# Fitting a nanobody to the helix and strand of HypA

How does one protein cover a surface where oily and charged side chains lie side by side? This site on the hydrogenase maturation factor HypA combines a helix and a β-strand, with leucines and isoleucines close to glutamates, an arginine and a lysine. Burying hydrocarbon is generally favorable, but a polar group stripped of its water needs a new partner, so a binder has to manage both at once.

Target sequence: MHEASIVTELLRIASDECSKNGYTKIDSIKVIVGRATGVMTDALLFAFNVLKEDTLAKEANLIIEEIPVRGVCKDCGKEFESNENYLIFECPSCGSFSVNIISGKELNITEMEVSQ

Starting nanobody sequence: QVQLQESGGGLVQAGGSLRLSCTTSGFWVILVVLSWFRQAPGEEREFVGAIILGDGSTYYADSVKGRFTISRDNAKNTFYLQMNSLKTEDTAVYYCAASPLELDDLSDEDLYDLWGQGTQVTVSS

The predicted pose of the binder on its target:
Amino acid sequence: MHEASIVTELLRIASDECSKNGYTKIDSIKVIVGRATGVMTDALLFAFNVLKEDTLAKEANLIIEEIPVRGVCKDCGKEFESNENYLIFECPSCGSFSVNIISGKELNITEMEVSQ
Amino acid sequence: QVQLQESGGGLVQAGGSLRLSCTTSGFWVILVVLSWFRQAPGEEREFVGAIILGDGSTYYADSVKGRFTISRDNAKNTFYLQMNSLKTEDTAVYYCAASPLELDDLSDEDLYDLWGQGTQVTVSS
């Protein structure tokens, strides 16, 4: 499962950072997820709650902030924004499928809360 | 801001070995695909190999299969290209690339948004 692989890496990064700073418990993790990644946020949350059990994050909450897709049409030059989660983007002005995605590819931790 | 940085390039004799490293800055980024590409003078950039994070699956171009190995240091945000049995035709600038997305075609360089600056590998006869 794609989301399970993402959570595995997320937990590795968070646990390493928590331990490096001398803490033993993760209380929350905030991630930003661009919609162009195709990540299903309910699947991500489900995988997190399963995989966290044997980690420093076993009692942690995962907070997900989604970033919309922004693109530029290569044919008409107009920028557009989409909250849809698709592989193929169509320019809403001219119908072209020749688009350049300029944001919405984020996948990173932005904050953690930790304790002893 | 995430940046990829290659190191470990240099001059090596044919039949020799070299290990390249790719290190990320901005270490809170989740990268799903980590790949190596190379470009010889006057040639197009070509896929060398990739590792998929999570299950650790690796993929290689036919020209390097059995000679090159991609691995990752779980303690650091670094992945490696171990190059053995080097040939003069392996001479190129080697680039690491990464994506937060699973990719349908690992060899399509246009699908990668994150690139290093490259490191020169020169194999002498």

All structures and binding effects described here come from computation, and none is measured in a laboratory. Residues are numbered sequentially along each chain, without an antibody numbering scheme. Each variant is compared with the parent, meaning the best design up to that point.

In the starting design, the binder's CDR1 loop bridges the helix and the strand, CDR2 lies against the helix, and CDR3 reaches target His2, Thr37, Lys105 and Leu107. Arg72, in the binder's framework, forms a salt bridge with target Glu9.

## CDR2 and CDR1 along the helix

The edit G54S, in CDR2, leaves predicted affinity about the same. Gly54 only grazes target Ser5, whereas serine rests against that residue and forms a hydrogen bond with it. The new bond may do little more than replace those that both hydroxyls make with water. The starting design remains the parent.

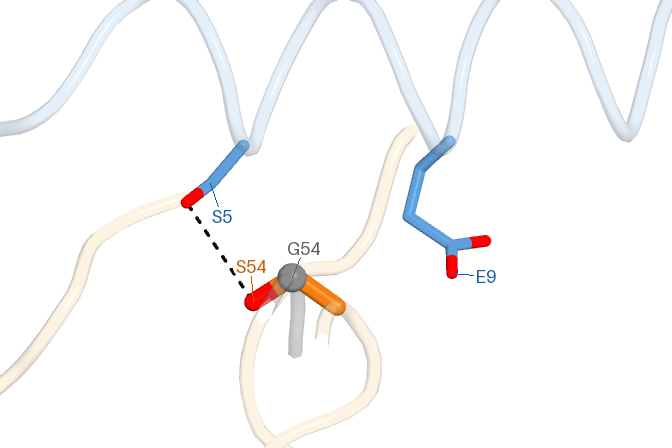
G54S beside target Ser5 and Glu9, with the old residue in gray, the new side chain in orange and the target's residues in blue. Throughout, dashed lines are the polar contacts of just the one model drawn; only those that persist from model to model count as bonds in the text.

I30Q, in CDR1, is predicted to destabilize the complex greatly. Ile30 nestles among target Ile6, Glu9, Leu10 and Leu107, and its backbone hydrogen-bonds to that of Leu107. The glutamine variant cannot be placed reliably on the target. A likely reason is that an amide finds few partners in such hydrocarbon-rich surroundings.

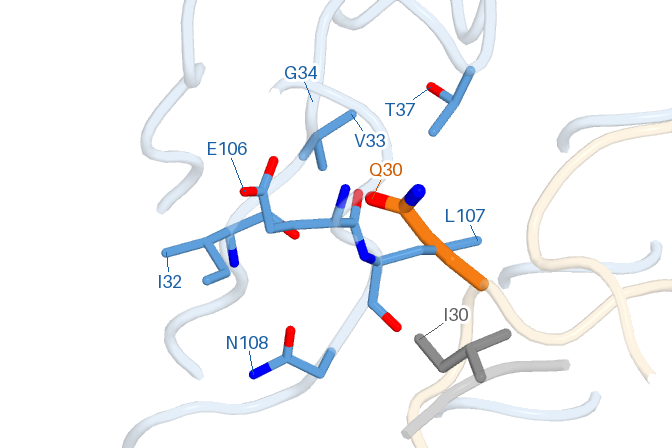
I30Q laid onto the parent's pose, with target residues including Thr37, Glu106, Leu107 and Asn108.

## CDR3 near target Thr37 and Leu107

The L101Y variant scores below the parent. Leu101 lies against target Thr37, while tyrosine loses that contact and only brushes target Lys105. The longer, rigid side chain seems unable to use the space that leucine fills.

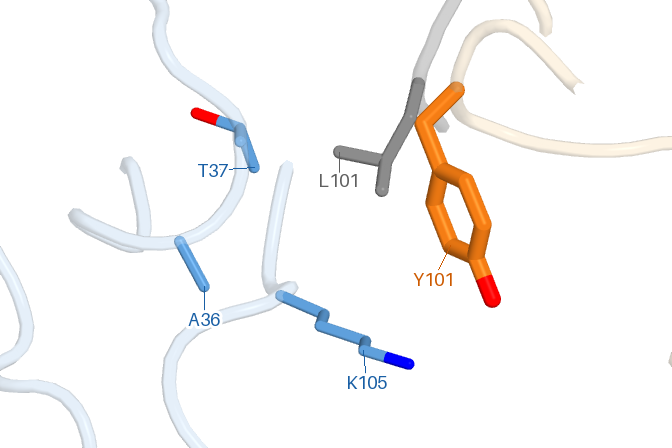
L101Y with target Ala36, Thr37 and Lys105.

With P100L, one position earlier, predicted affinity falls sharply. Pro100 presses against target Leu107, and with leucine the model finds no dependable arrangement of the complex. Both residues are nonpolar, so the difficulty may be leucine's longer reach or a change in the shape of the loop.

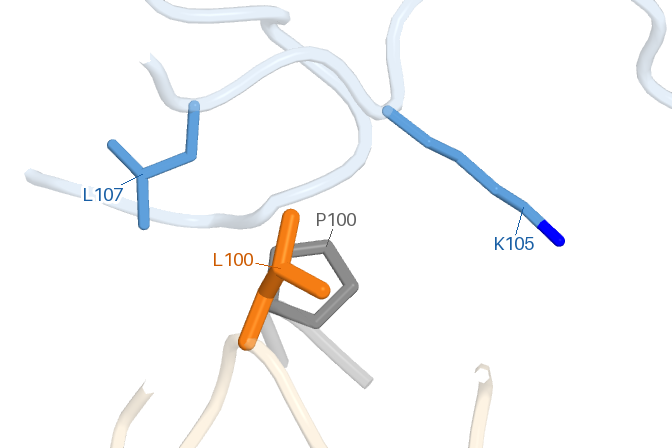
P100L with target Lys105 and Leu107.

## The face and flank of the helix

The predicted effect of I30F is strongly negative. Isoleucine fits between the helix and target Leu107, but the position of the phenylalanine variant is uncertain. Taken with I30Q, this suggests that shape matters here as well as polarity: a broad aromatic ring is a poor substitute for a compact, branched chain.

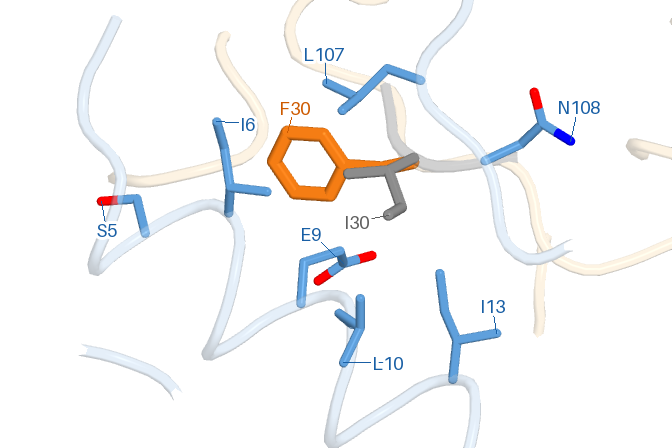
I30F among target residues including Ile6, Glu9, Leu10, Ile13 and Leu107.

L53Y, in CDR2, makes the nanobody less likely to bind, by the model. Leu53 contacts target Glu9, and tyrosine keeps that contact while adding target Thr8. The contacts do not explain the loss, and they show that touching more of the target need not help.

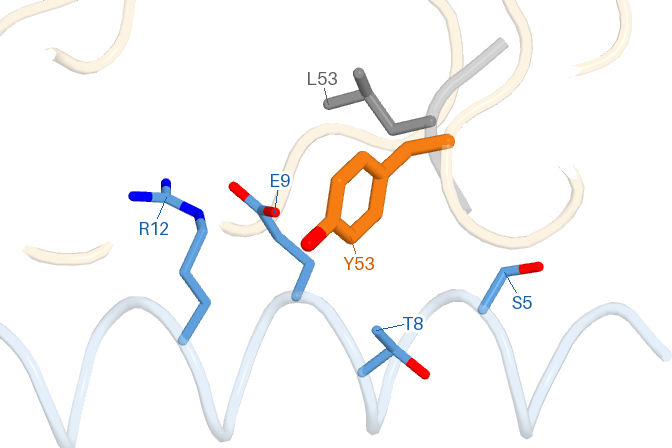
L53Y with target Ser5, Thr8, Glu9 and Arg12.

The CDR3 variant E102R scores far below the parent. Glu102 sits against target His2 at the start of the helix, and the arginine variant has no trustworthy placement. The edit reverses the charge and lengthens the side chain, either of which could be unwelcome beside a histidine near the target's amino terminus.

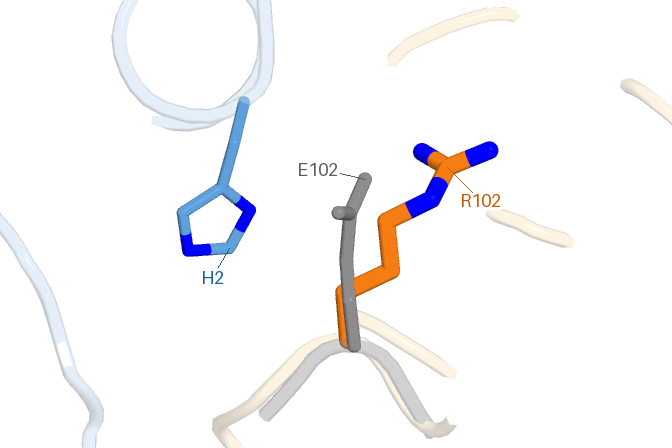
E102R superimposed on the parent's pose, with target His2.

## The strand and nearby loops

Predicted affinity falls with W28F, in CDR1. Tryptophan spans target Ile13 and Glu17 on the helix and Ile109, Thr110, Glu111 and Met112 on the strand, and its backbone hydrogen-bonds to that of Ile109. The variant's contacts cannot be assigned with confidence. Phenylalanine is still aromatic, but its single ring probably covers too little of this wide patch.

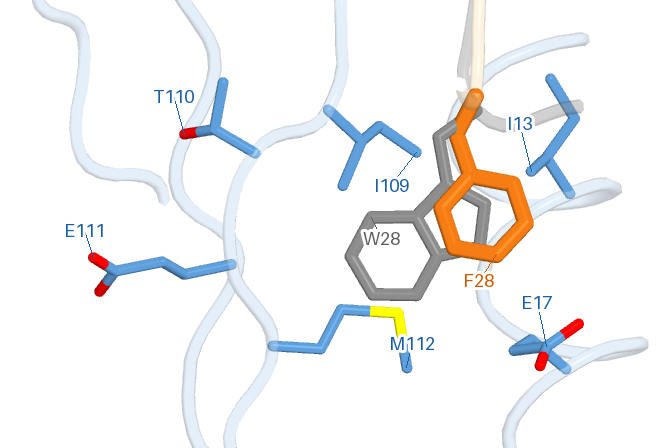
W28F with target Ile13, Glu17, Ile109, Thr110, Glu111 and Met112.

D113R, in CDR3, is predicted to destabilize the complex severely. Asp113 forms a salt bridge with target Lys105, and with arginine the model settles on no convincing complex. The simplest inference is that attraction between opposite charges gives way to repulsion between two positive ones.

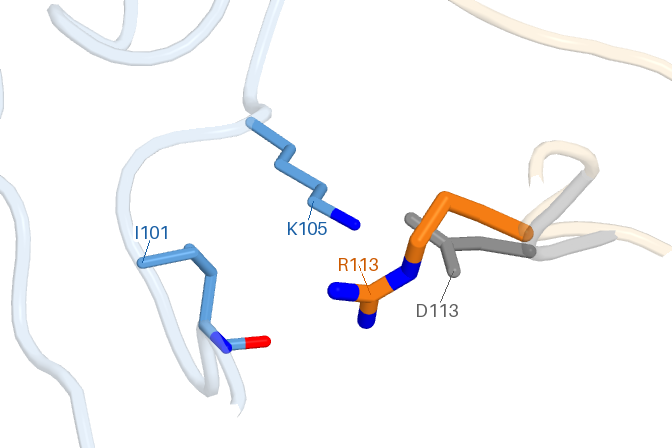
D113R overlaid on the parent's pose, with target Ile101 and Lys105.

P100V scores about level with the parent, which keeps its proline. Valine contacts target Leu107 just as proline does. This helps to interpret P100L: the proline ring appears dispensable, and compactness is the more likely requirement.

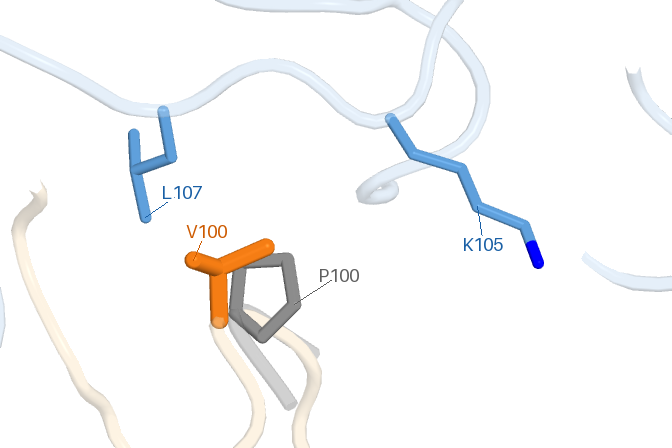
P100V with target Lys105 and Leu107.

For L101H, the predicted effect is negative. Leucine meets target Thr37, whereas the histidine variant is too uncertainly placed for its contacts to be read. Histidine and tyrosine both bring flat rings with polar atoms, so an aliphatic side chain may be the better match for the threonine's methyl group.

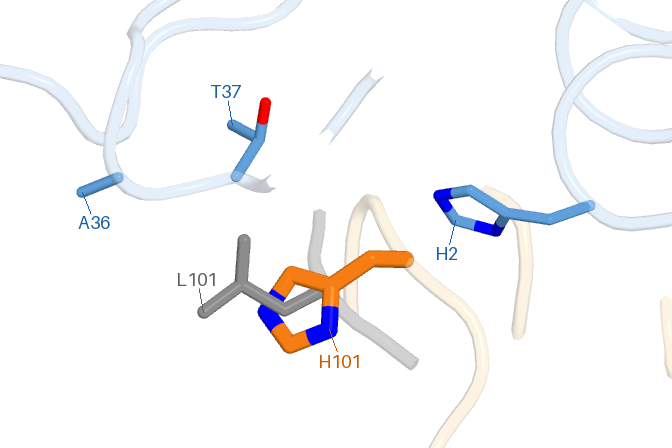
L101H with target His2, Ala36 and Thr37.

## CDR2 and the polar side of the helix

G54Q scores below the parent, which is still the starting design. Glutamine turns glycine's faint contact with target Ser5 into a fuller one, but without the hydrogen bond that serine makes. Confining a long, flexible side chain may cost more than this contact returns.

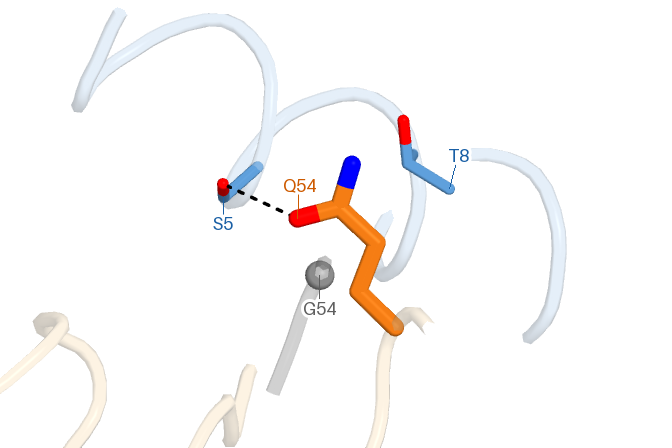
G54Q with target Ser5 and Thr8.

With L53T, predicted affinity rises. Threonine retains leucine's contact with target Glu9 and adds a hydrogen bond to it, and a small hydroxyl-bearing side chain plausibly suits a carboxylate better than leucine or bulky tyrosine does. The interface also shifts elsewhere. Binder Glu102 gains a contact with target Ser5, binder Val29 loses its contact with target Asn108, and binder Asn77 loses its hydrogen bond to target Arg12. The new bond may therefore be only part of the explanation. This variant becomes the parent.

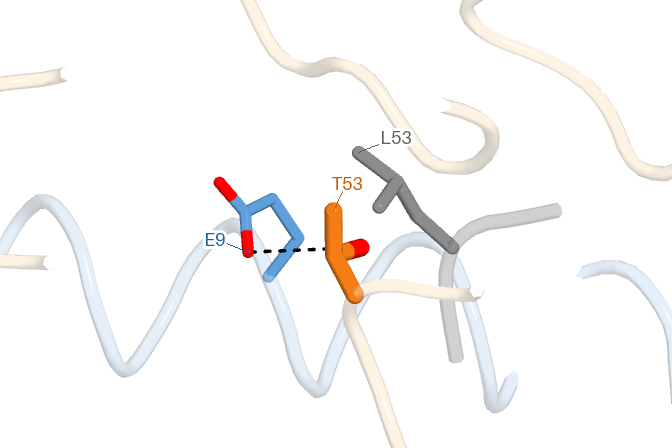
L53T with target Glu9.

G54S, now made alongside Thr53, is predicted to stabilize the complex. In this parent Gly54 just skims target Thr8, while serine fits against both Ser5 and Thr8. The same edit makes no clear difference beside Leu53, so its value depends on its neighbor, perhaps because threonine lets the loop sit differently on the helix. The new parent carries both L53T and G54S.

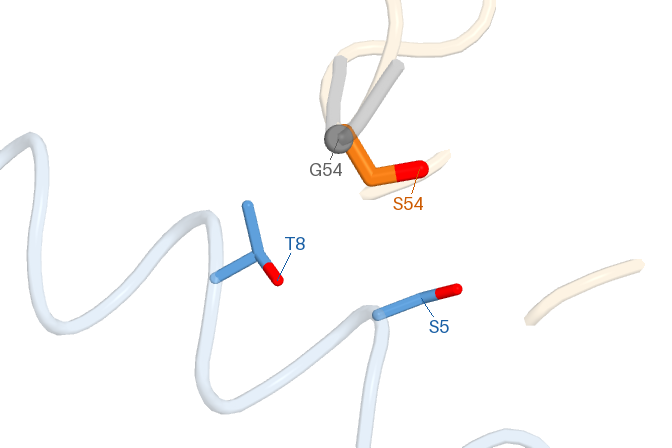
G54S with target Ser5 and Thr8.

## CDR1 at the rim

The F27Q variant is more likely to bind than the parent, by the model. Although Phe27 lies against target Glu17 in the starting design, in this parent it makes only glancing contact with target Asn108 and Ile109, as does glutamine. Elsewhere, binder Glu102 gains a backbone hydrogen bond with target His2. The local contacts do not account for the improvement, though a polar side chain may be more comfortable at so loosely engaged a position. The edit is kept.

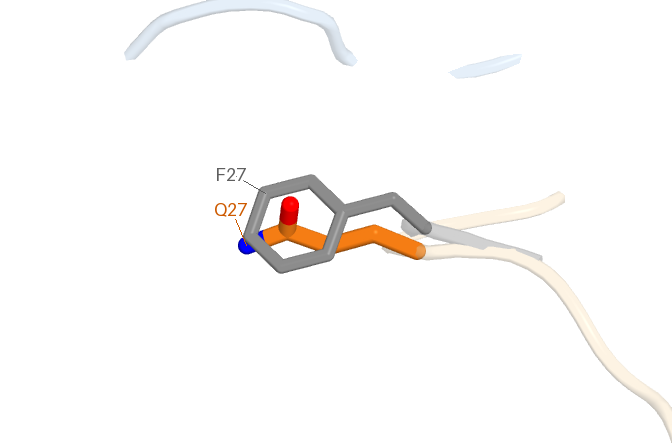
F27Q, with no target residue near enough to be drawn.

## The whole interface

The best design of the series combines F27Q, L53T and G54S. It scores far above the starting design, and its interface is predicted with confidence.

Final nanobody sequence: QVQLQESGGGLVQAGGSLRLSCTTSGQWVILVVLSWFRQAPGEEREFVGAIITSDGSTYYADSVKGRFTISRDNAKNTFYLQMNSLKTEDTAVYYCAASPLELDDLSDEDLYDLWGQGTQVTVSS

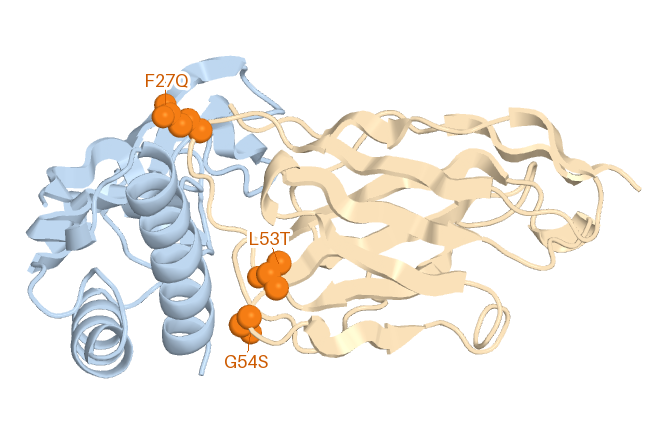
The final complex, with the target in pale blue, the binder in pale orange and the side chains that differ from the start as orange spheres.

## What HypA asks of a binder

The predictions favor a hydrophobic center supplied by CDR1. Binder Trp28 covers the broad patch between helix and strand, and in the final design it also hydrogen-bonds to target Glu17. Binder Ile30 provides a branched aliphatic side chain among target Ile6, Leu10 and Leu107. Both pair their backbones with the strand, while binder Val32 adds contact with the helix. A smaller ring at position 28 is disfavored, and an amide or a phenyl ring at position 30 strongly so.

In CDR3, the model prefers a compact nonpolar residue at position 100, either proline or valine, and leucine over tyrosine or histidine at 101. It favors the acidic Glu102 beside target His2 and Ser5, and Asp113 opposite target Lys105. Arginine at either acidic position, or leucine at 100, carries a large predicted penalty.

Along the polar side of the helix, where framework Arg72 keeps its salt bridge with target Glu9, the predictions favor small hydroxyl-bearing residues in CDR2: threonine at 53 and, in its company, serine at 54. The larger Tyr53 and Gln54 each lower predicted affinity in the starting design. At the rim, with Thr53 and Ser54 in place, glutamine is preferred to phenylalanine at binder position 27. Overall, the predictions favor closely fitted hydrophobic side chains at the center, with polar ones of suitable size and charge around them.